# Designing a nanobody against a Nocardia DUF4440 protein

The target was a DUF4440 domain-containing protein from Nocardia, possibly just one domain of it.

Target sequence: METQGFIDEIIDFHVAVTELFAGTAPDRAGAVDALLDRFDPEFTMITPVGGVLTKAGLRNLFQDGFGKTPDLVIDITEIVPIATTATSGLVRYAEFQRAGTDAILRRSTAYFVRAEGRVLWRHLHETFADS

Starting nanobody, numbered sequentially along the chain: QVQLVETGGGLVQAGGSLRLSCAASGSTSGIKAMGWFRQAPGKEREFVATIEWILGFPYYADSVKGRFTISRDNGKNMVYLQMHSLKPEDTAIYYCAANVNSGSLRSEEYDYWGQGTQVTVSS

Folding the sequences together gives this model.
């Protein structure tokens, strides 16, 4: 039950990301805010190239990226809960991105917390992968 | 093979602006990131900026953050470095590089390199 909430968020988040970057969301400002509301205020991310992003950095990315990738497809696979409690979850998964002839596989480890009944992204670490 | 060609270098006065372009051709479907490195005389090549392919996550060296912007054309194999508030210490040969591996910000992790374009910032 608690574990399924973290799994569902991974899937639902990437649907929302796809809609934002493909430009199919009806309201740009609303879509960016809704996506950002999924993140804990102290969220941090290690990106596949080894950079560090904060929630503020994600806002800029989502604002600049709205509608820029109309043919984006994201497939989430290999979801494996590593450690969960009633209020936290560490989950790994694979993320396959396609746009036109471009394709990228990432492997991701996400740390989630629950606050006021909501699942929030607290930390994300991703690497590029071949497969 | 990927071929990279830089353009847009030149001479500019301090405080000025310049835009570098990099065109990638050849077997480009495996690109995961592209970026810019620079090398001043007598110094090691250093990271400037990189952009992740597809979703466009940008990364900057601390020395250029807030002054430089990396971008790409969606659907094209073109990457740009918009440079503002240029300083004499930005003087260097700027190299475009492409990463097709599970790379990092280190130059050793980039697989393909352009020939470089000179940027000279005069006082």

All structures and binding effects here are model predictions, and experiments might show something different.

## 1. K32P and S104Y

We begin with two binder replacements, K32P in CDR1 and S104Y in CDR3. K32 lay against target F128, hydrogen-bonded to the A129 backbone and formed a salt bridge with D130, while S104 only grazed target V49.

The pair was predicted to be very harmful, and no reliable pose emerged. Proline lacks lysine's reach and charge, a plausible cause, although the tyrosine may have contributed.

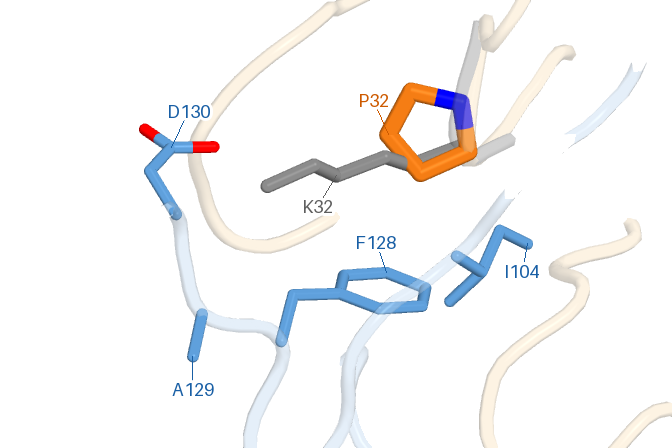
K32P laid onto the earlier pose near target F128, A129 and D130, with the old side chain gray, the new one orange and target residues blue. The close-ups each come from a single predicted structure, whose polar contacts are dashed; only those that persist from model to model count as bonds in the text.

## 2. L55G and S104Y

Next, S104Y, beside target V49, was paired with L55G in CDR2. The leucine nestled against target F21, L72 and Q97.

This variant was expected to be a much weaker binder and could not be placed with confidence. Glycine would leave a largely hydrophobic patch uncovered, but with S104Y present again, the cause remained ambiguous.

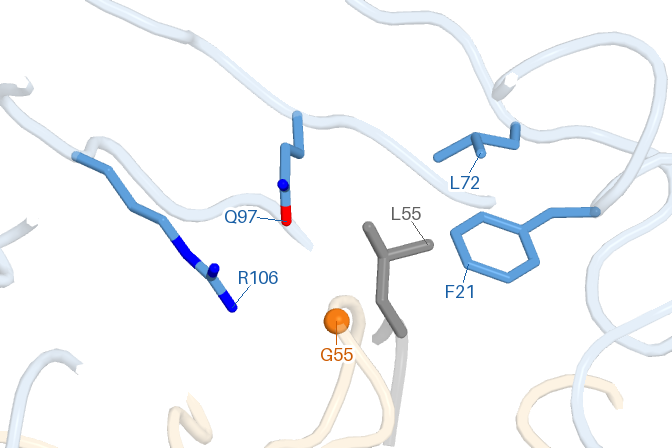
L55G with target F21, L72 and Q97.

## 3. K32P, E52D and L105M

Here K32P returned with E52D and L105M. K32 held target F128, A129 and D130; E52 touched target P48 and paired with R106; L105 rested on target V49.

The prediction was again of severe harm, with no trustworthy pose. Besides the loss of lysine's charge, the shorter aspartate may have struggled to reach target R106.

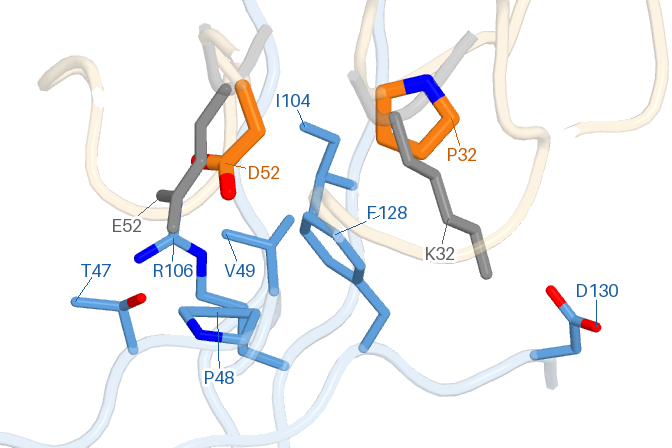
K32P and E52D laid onto the earlier pose near target P48, R106, F128 and D130.

## 4. K32R and A33L

Now consider K32R and A33L, neighbours in CDR1. Beside the lysine and its salt bridge to target D130, the small A33 scarcely reached target V49.

Together they were predicted to be helpful, and this became the best design so far. R32 preserved the lysine's contacts, and L33 packed against target V49 and F128, although binder E52 lost target P48 and binder Y59 lost target G51. Adding hydrophobic contact while keeping the charge probably explained the gain.

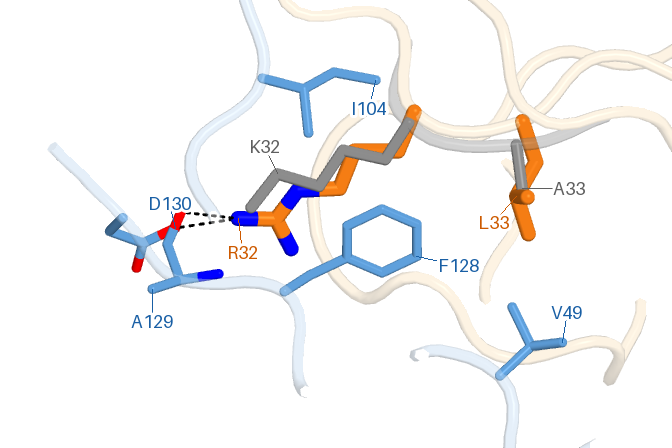
K32R and A33L with target V49, F128, A129 and D130.

## 5. I31D and R32S

This step combined I31D with R32S. I31 brushed target I104, and R32 engaged target F128, A129 and D130.

A much weaker binder was expected, and the pose changed. S32 made no lasting contact, while D31 only skimmed target V49. Removing a positive charge and adding a negative one near target D130 may have undermined the original arrangement.

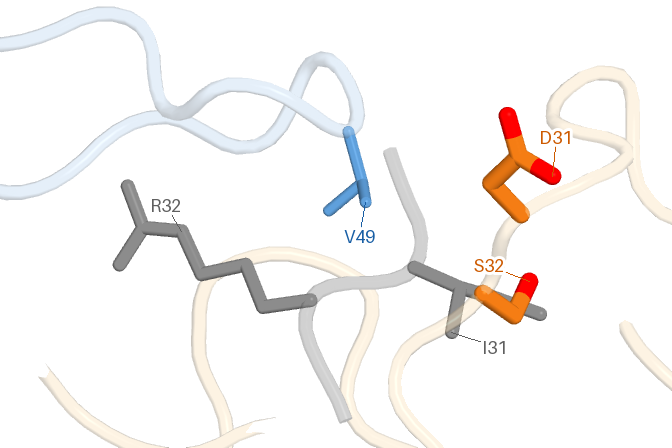
R32S and I31D with target V49, the old binder laid onto the new pose.

## 6. G30R and F57L

G30R in CDR1 came with F57L in CDR2. G30 had no steady partner, and F57 by now leaned on target L61.

These replacements were predicted to be helpful, and both were carried forward. R30 formed a salt bridge with target D130, and L57 settled against target T47, L53 and L61. Binder S29 also gained target T101, while binder L33 and P58 lost target F128 and L61, respectively. The added charge, a better fit for leucine, or both could have been responsible.

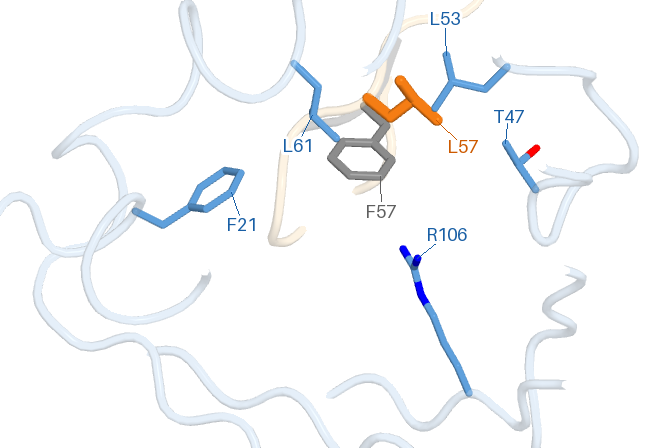
F57L with target T47, L53 and L61.

## 7. N99M, S102G and Y110F

Turning to CDR3, we have N99M, S102G and Y110F. Neither N99 nor Y110 touched the target consistently, and S102 lightly met target F128.

The result was expected to be a stronger binder and became the best design so far. M99 packed on target V49, and binder L33 regained target F128. G102 still only grazed F128, and F110 made no steady contact. Extra hydrophobic cover for the valine was a likely benefit, though methionine was never tested alone.

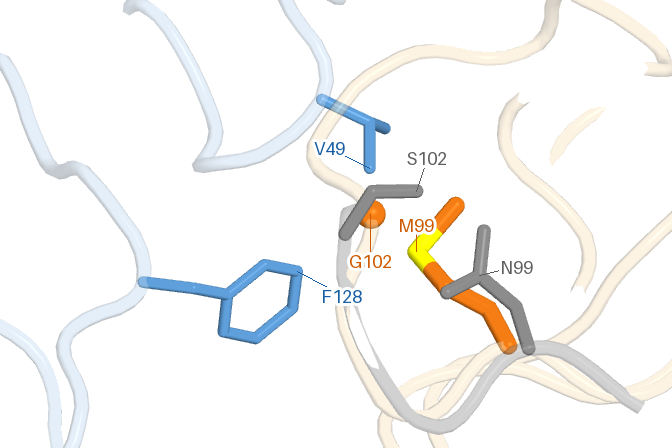
N99M and S102G with target V49 and F128.

## 8. I31R, G102K and S104W

Then came I31R, G102K and S104W. The old residues made only glancing contact with target I104, F128 and V49, respectively.

This combination was predicted to be very harmful. R31 gained a salt bridge and a backbone hydrogen bond with target D102, but binder R72 lost its own bridge to that aspartate. Binder I54 gained target A99, binder M99 left target V49, and neither K102 nor W104 found a steady partner. The new bridge may simply have displaced the old, while bulk disturbed CDR3.

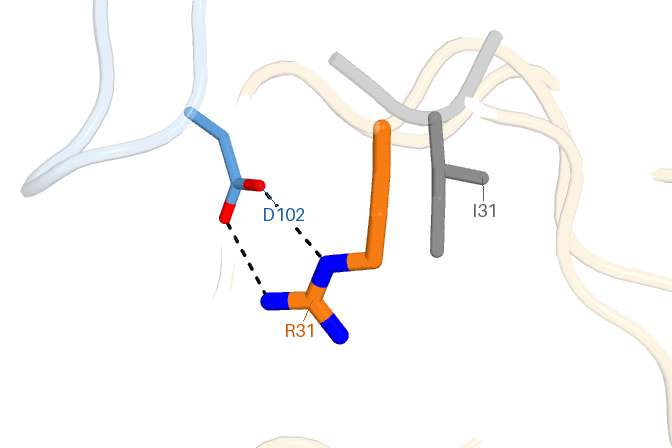
I31R with target D102.

## 9. R32Y and S104R

R32Y was tried alongside S104R. R32 lay across target I104 and F128, bonded to the A129 backbone and paired with D130; S104 skimmed target V49.

Predicted binding was far weaker. Y32 kept the packing and the hydrogen bond but lost the salt bridge, which suggested that charge mattered. However, R104 barely reached target V49 and G50, and CDR2 contacts changed too: L57 traded target T47 and L53 for F21, and Y59 lost its hydrogen bond to T47.

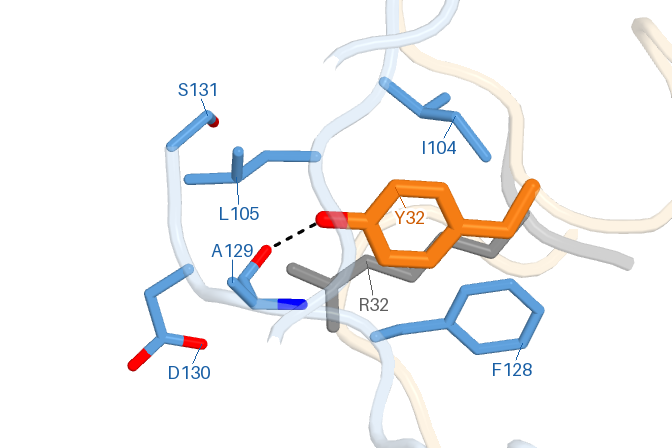
R32Y with target I104, F128, A129 and D130.

## 10. I54F and L57P

Back in CDR2, the replacements were I54F and L57P. I54 sat against target Q97, D102, A103 and I104, with a backbone hydrogen bond to T69. L57 covered target T47, L53 and L61.

The pair was predicted to be harmful. F54 reached target R98 and A99 but lost T69 and A103, and P57 retained only T47. Binder W53 and R72 also gave up contacts with target D102. A larger ring and a rigid proline may have distorted the loop.

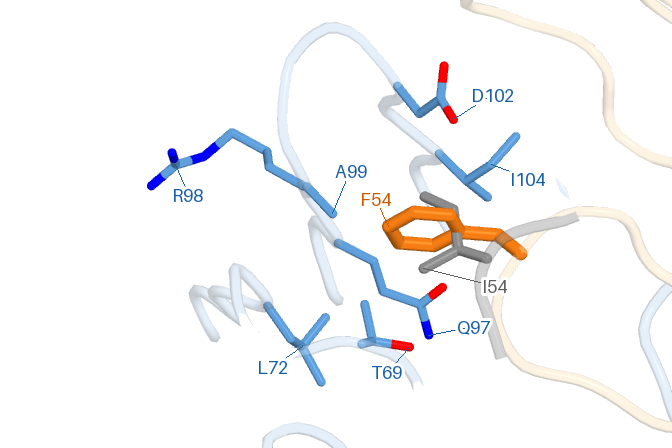
I54F with target T69, Q97, R98, A99, D102 and I104.

## 11. L57T and G103E

What about L57T with G103E? L57 touched target T47, L53 and L61, while G103 lay loosely beside target P48, V49 and F128.

These were predicted to be harmless, with no real gain, so the best design so far stayed. T57 kept only target L53, E103 grazed P48 and V49, and binder R72 lost its bridge to target D102. Apparently neither that bridge nor the full leucine packing was indispensable.

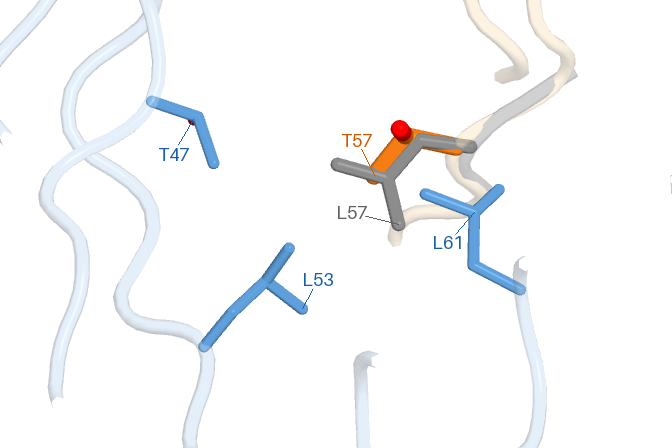
L57T with target T47, L53 and L61.

## 12. I54F and M99R

I54F appeared again, this time with M99R. I54 bonded to target T69 and packed around Q97 and I104; M99 covered target V49.

A far weaker binder was expected. F54 again gained target R98 and A99 and lost the T69 bond, and binder R72 lost its salt bridge. R99 had no stable contact. Arginine probably suited the hydrophobic valine poorly, though the phenylalanine may have shared the blame.

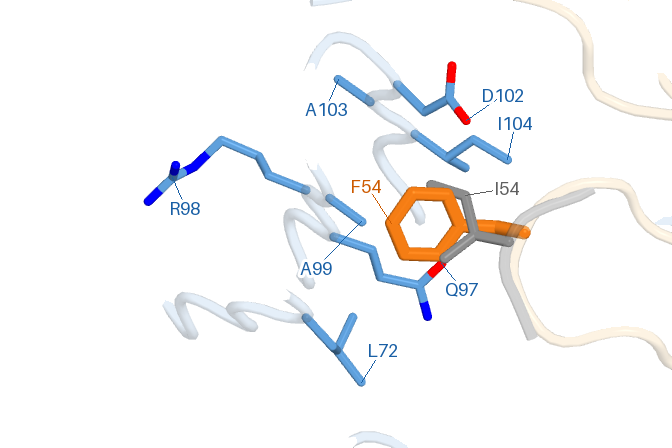
I54F with target Q97, R98, A99, D102, A103 and I104.

## 13. G56R and G102Y

Here two glycines were replaced, through G56R and G102Y. G56 just reached target L61, and G102 just reached target F128.

The change was predicted to be harmful. R56 lay against target K68, bringing like charges close, and Y102 added no firm contact. Binder L57 moved from target T47 and L53 to F21 and D64, and binder Y59 lost its hydrogen bond to T47. Charge repulsion or a reshaped CDR2 could have been the cause.

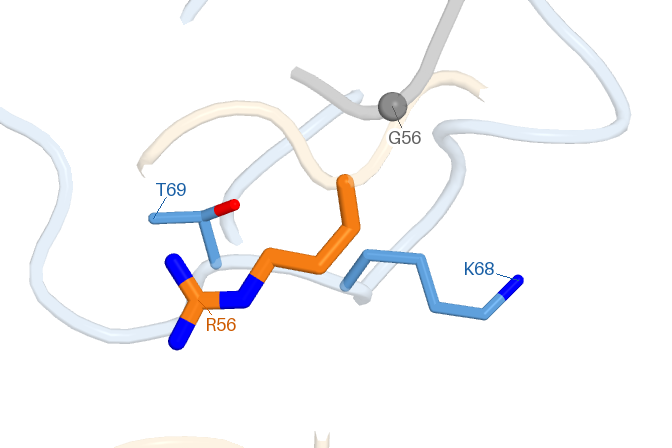
G56R with target K68 and T69.

## 14. R32M and G103M

R32M and G103M introduced methionines in CDR1 and CDR3. R32 engaged target I104, F128, A129 and D130, and G103 brushed target P48, V49 and F128.

This design was expected to be a much weaker binder. M32 kept only F128, while M103 touched the same residues as glycine, just as lightly. The missing salt bridge and hydrogen bond offered the simplest explanation.

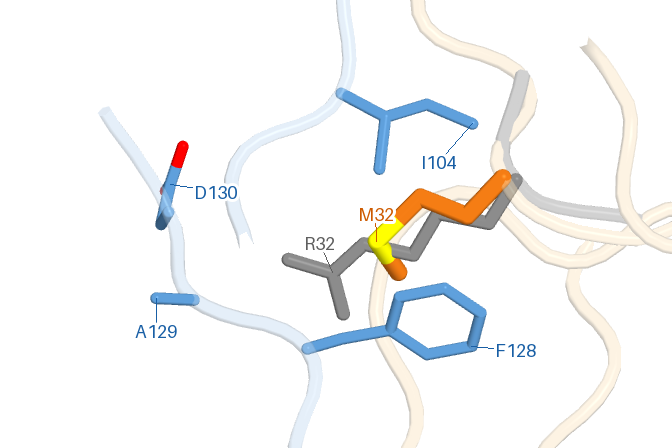
R32M with target I104, F128, A129 and D130.

## 15. L55I and Y59I

Now take L55I and Y59I. L55 packed against target F21, L72 and Q97. Y59 rested on target T47 and V49 and hydrogen-bonded to T47.

The prediction was that they were harmful. I55 lost Q97, and I59, shorter and without a hydroxyl, only skimmed T47, V49 and G51. Hydrophobic character alone seemed insufficient without the matching shape or hydrogen bond.

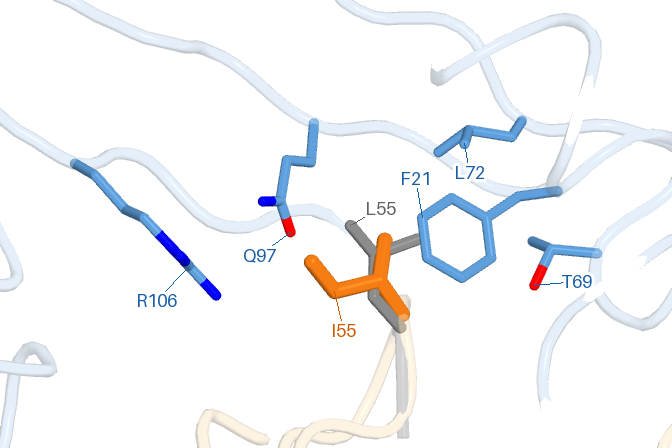
L55I with target F21, L72 and Q97.

## 16. I54Q and G103W

This step joined I54Q to G103W. I54 bonded to target T69 and lay against Q97, D102, A103 and I104; G103 sat near target P48, V49 and F128.

They were predicted to be very harmful, and no dependable pose was found. Polar glutamine may have fitted isoleucine's site badly, or tryptophan may have crowded CDR3.

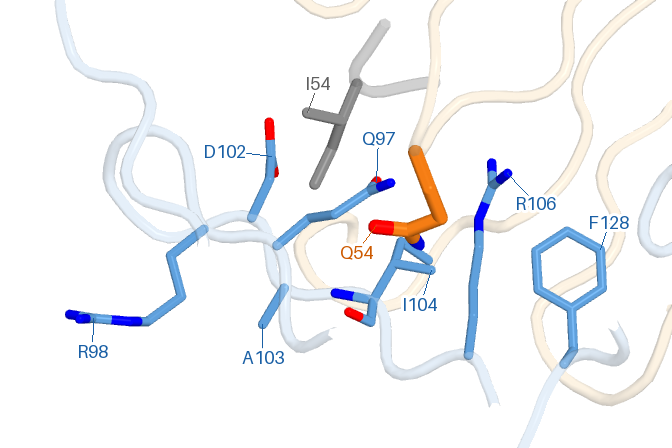
I54Q laid onto the earlier pose near target Q97, D102, A103 and I104.

## What this target wants from a binder

The best design overall came from step 7 and carried G30R, K32R, A33L, F57L, N99M, S102G and Y110F. It was expected to be a much stronger binder than the start, with a confidently predicted interface.

Final sequence: QVQLVETGGGLVQAGGSLRLSCAASGSTSRIRLMGWFRQAPGKEREFVATIEWILGLPYYADSVKGRFTISRDNGKNMVYLQMHSLKPEDTAIYYCAAMVNGGSLRSEEFDYWGQGTQVTVSS

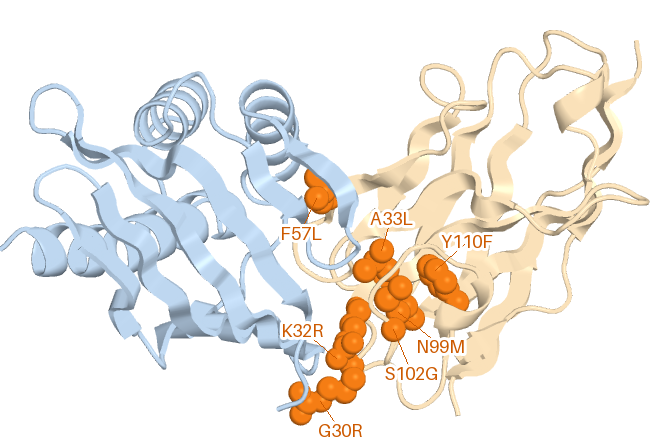
The final complex, with the target pale blue, the binder pale orange and side chains that differ from the start as orange spheres.

Replacements always came in groups, so each preference is an inference. The predictions favored a long, positive side chain at binder position 32, lying on target F128 and reaching A129 and D130. They also favored hydrophobic cover for target V49, supplied by binder L33, M99 and L105.

In CDR2, they favored keeping I54 against target Q97 and I104, L55 against target F21 and L72, and Y59 hydrogen-bonded to target T47. Position 57 accepted leucine or threonine. Binder E52 paired with target R106, and binder W53 and R72 met target D102, although the R72 bridge appeared dispensable.

The predictions argued against removing the charge at binder position 32, putting arginine at 56 or 99, using phenylalanine or glutamine at 54, and placing large residues at 102 or 104. Proline at 32 or 57 also appeared only in designs expected to be weaker binders.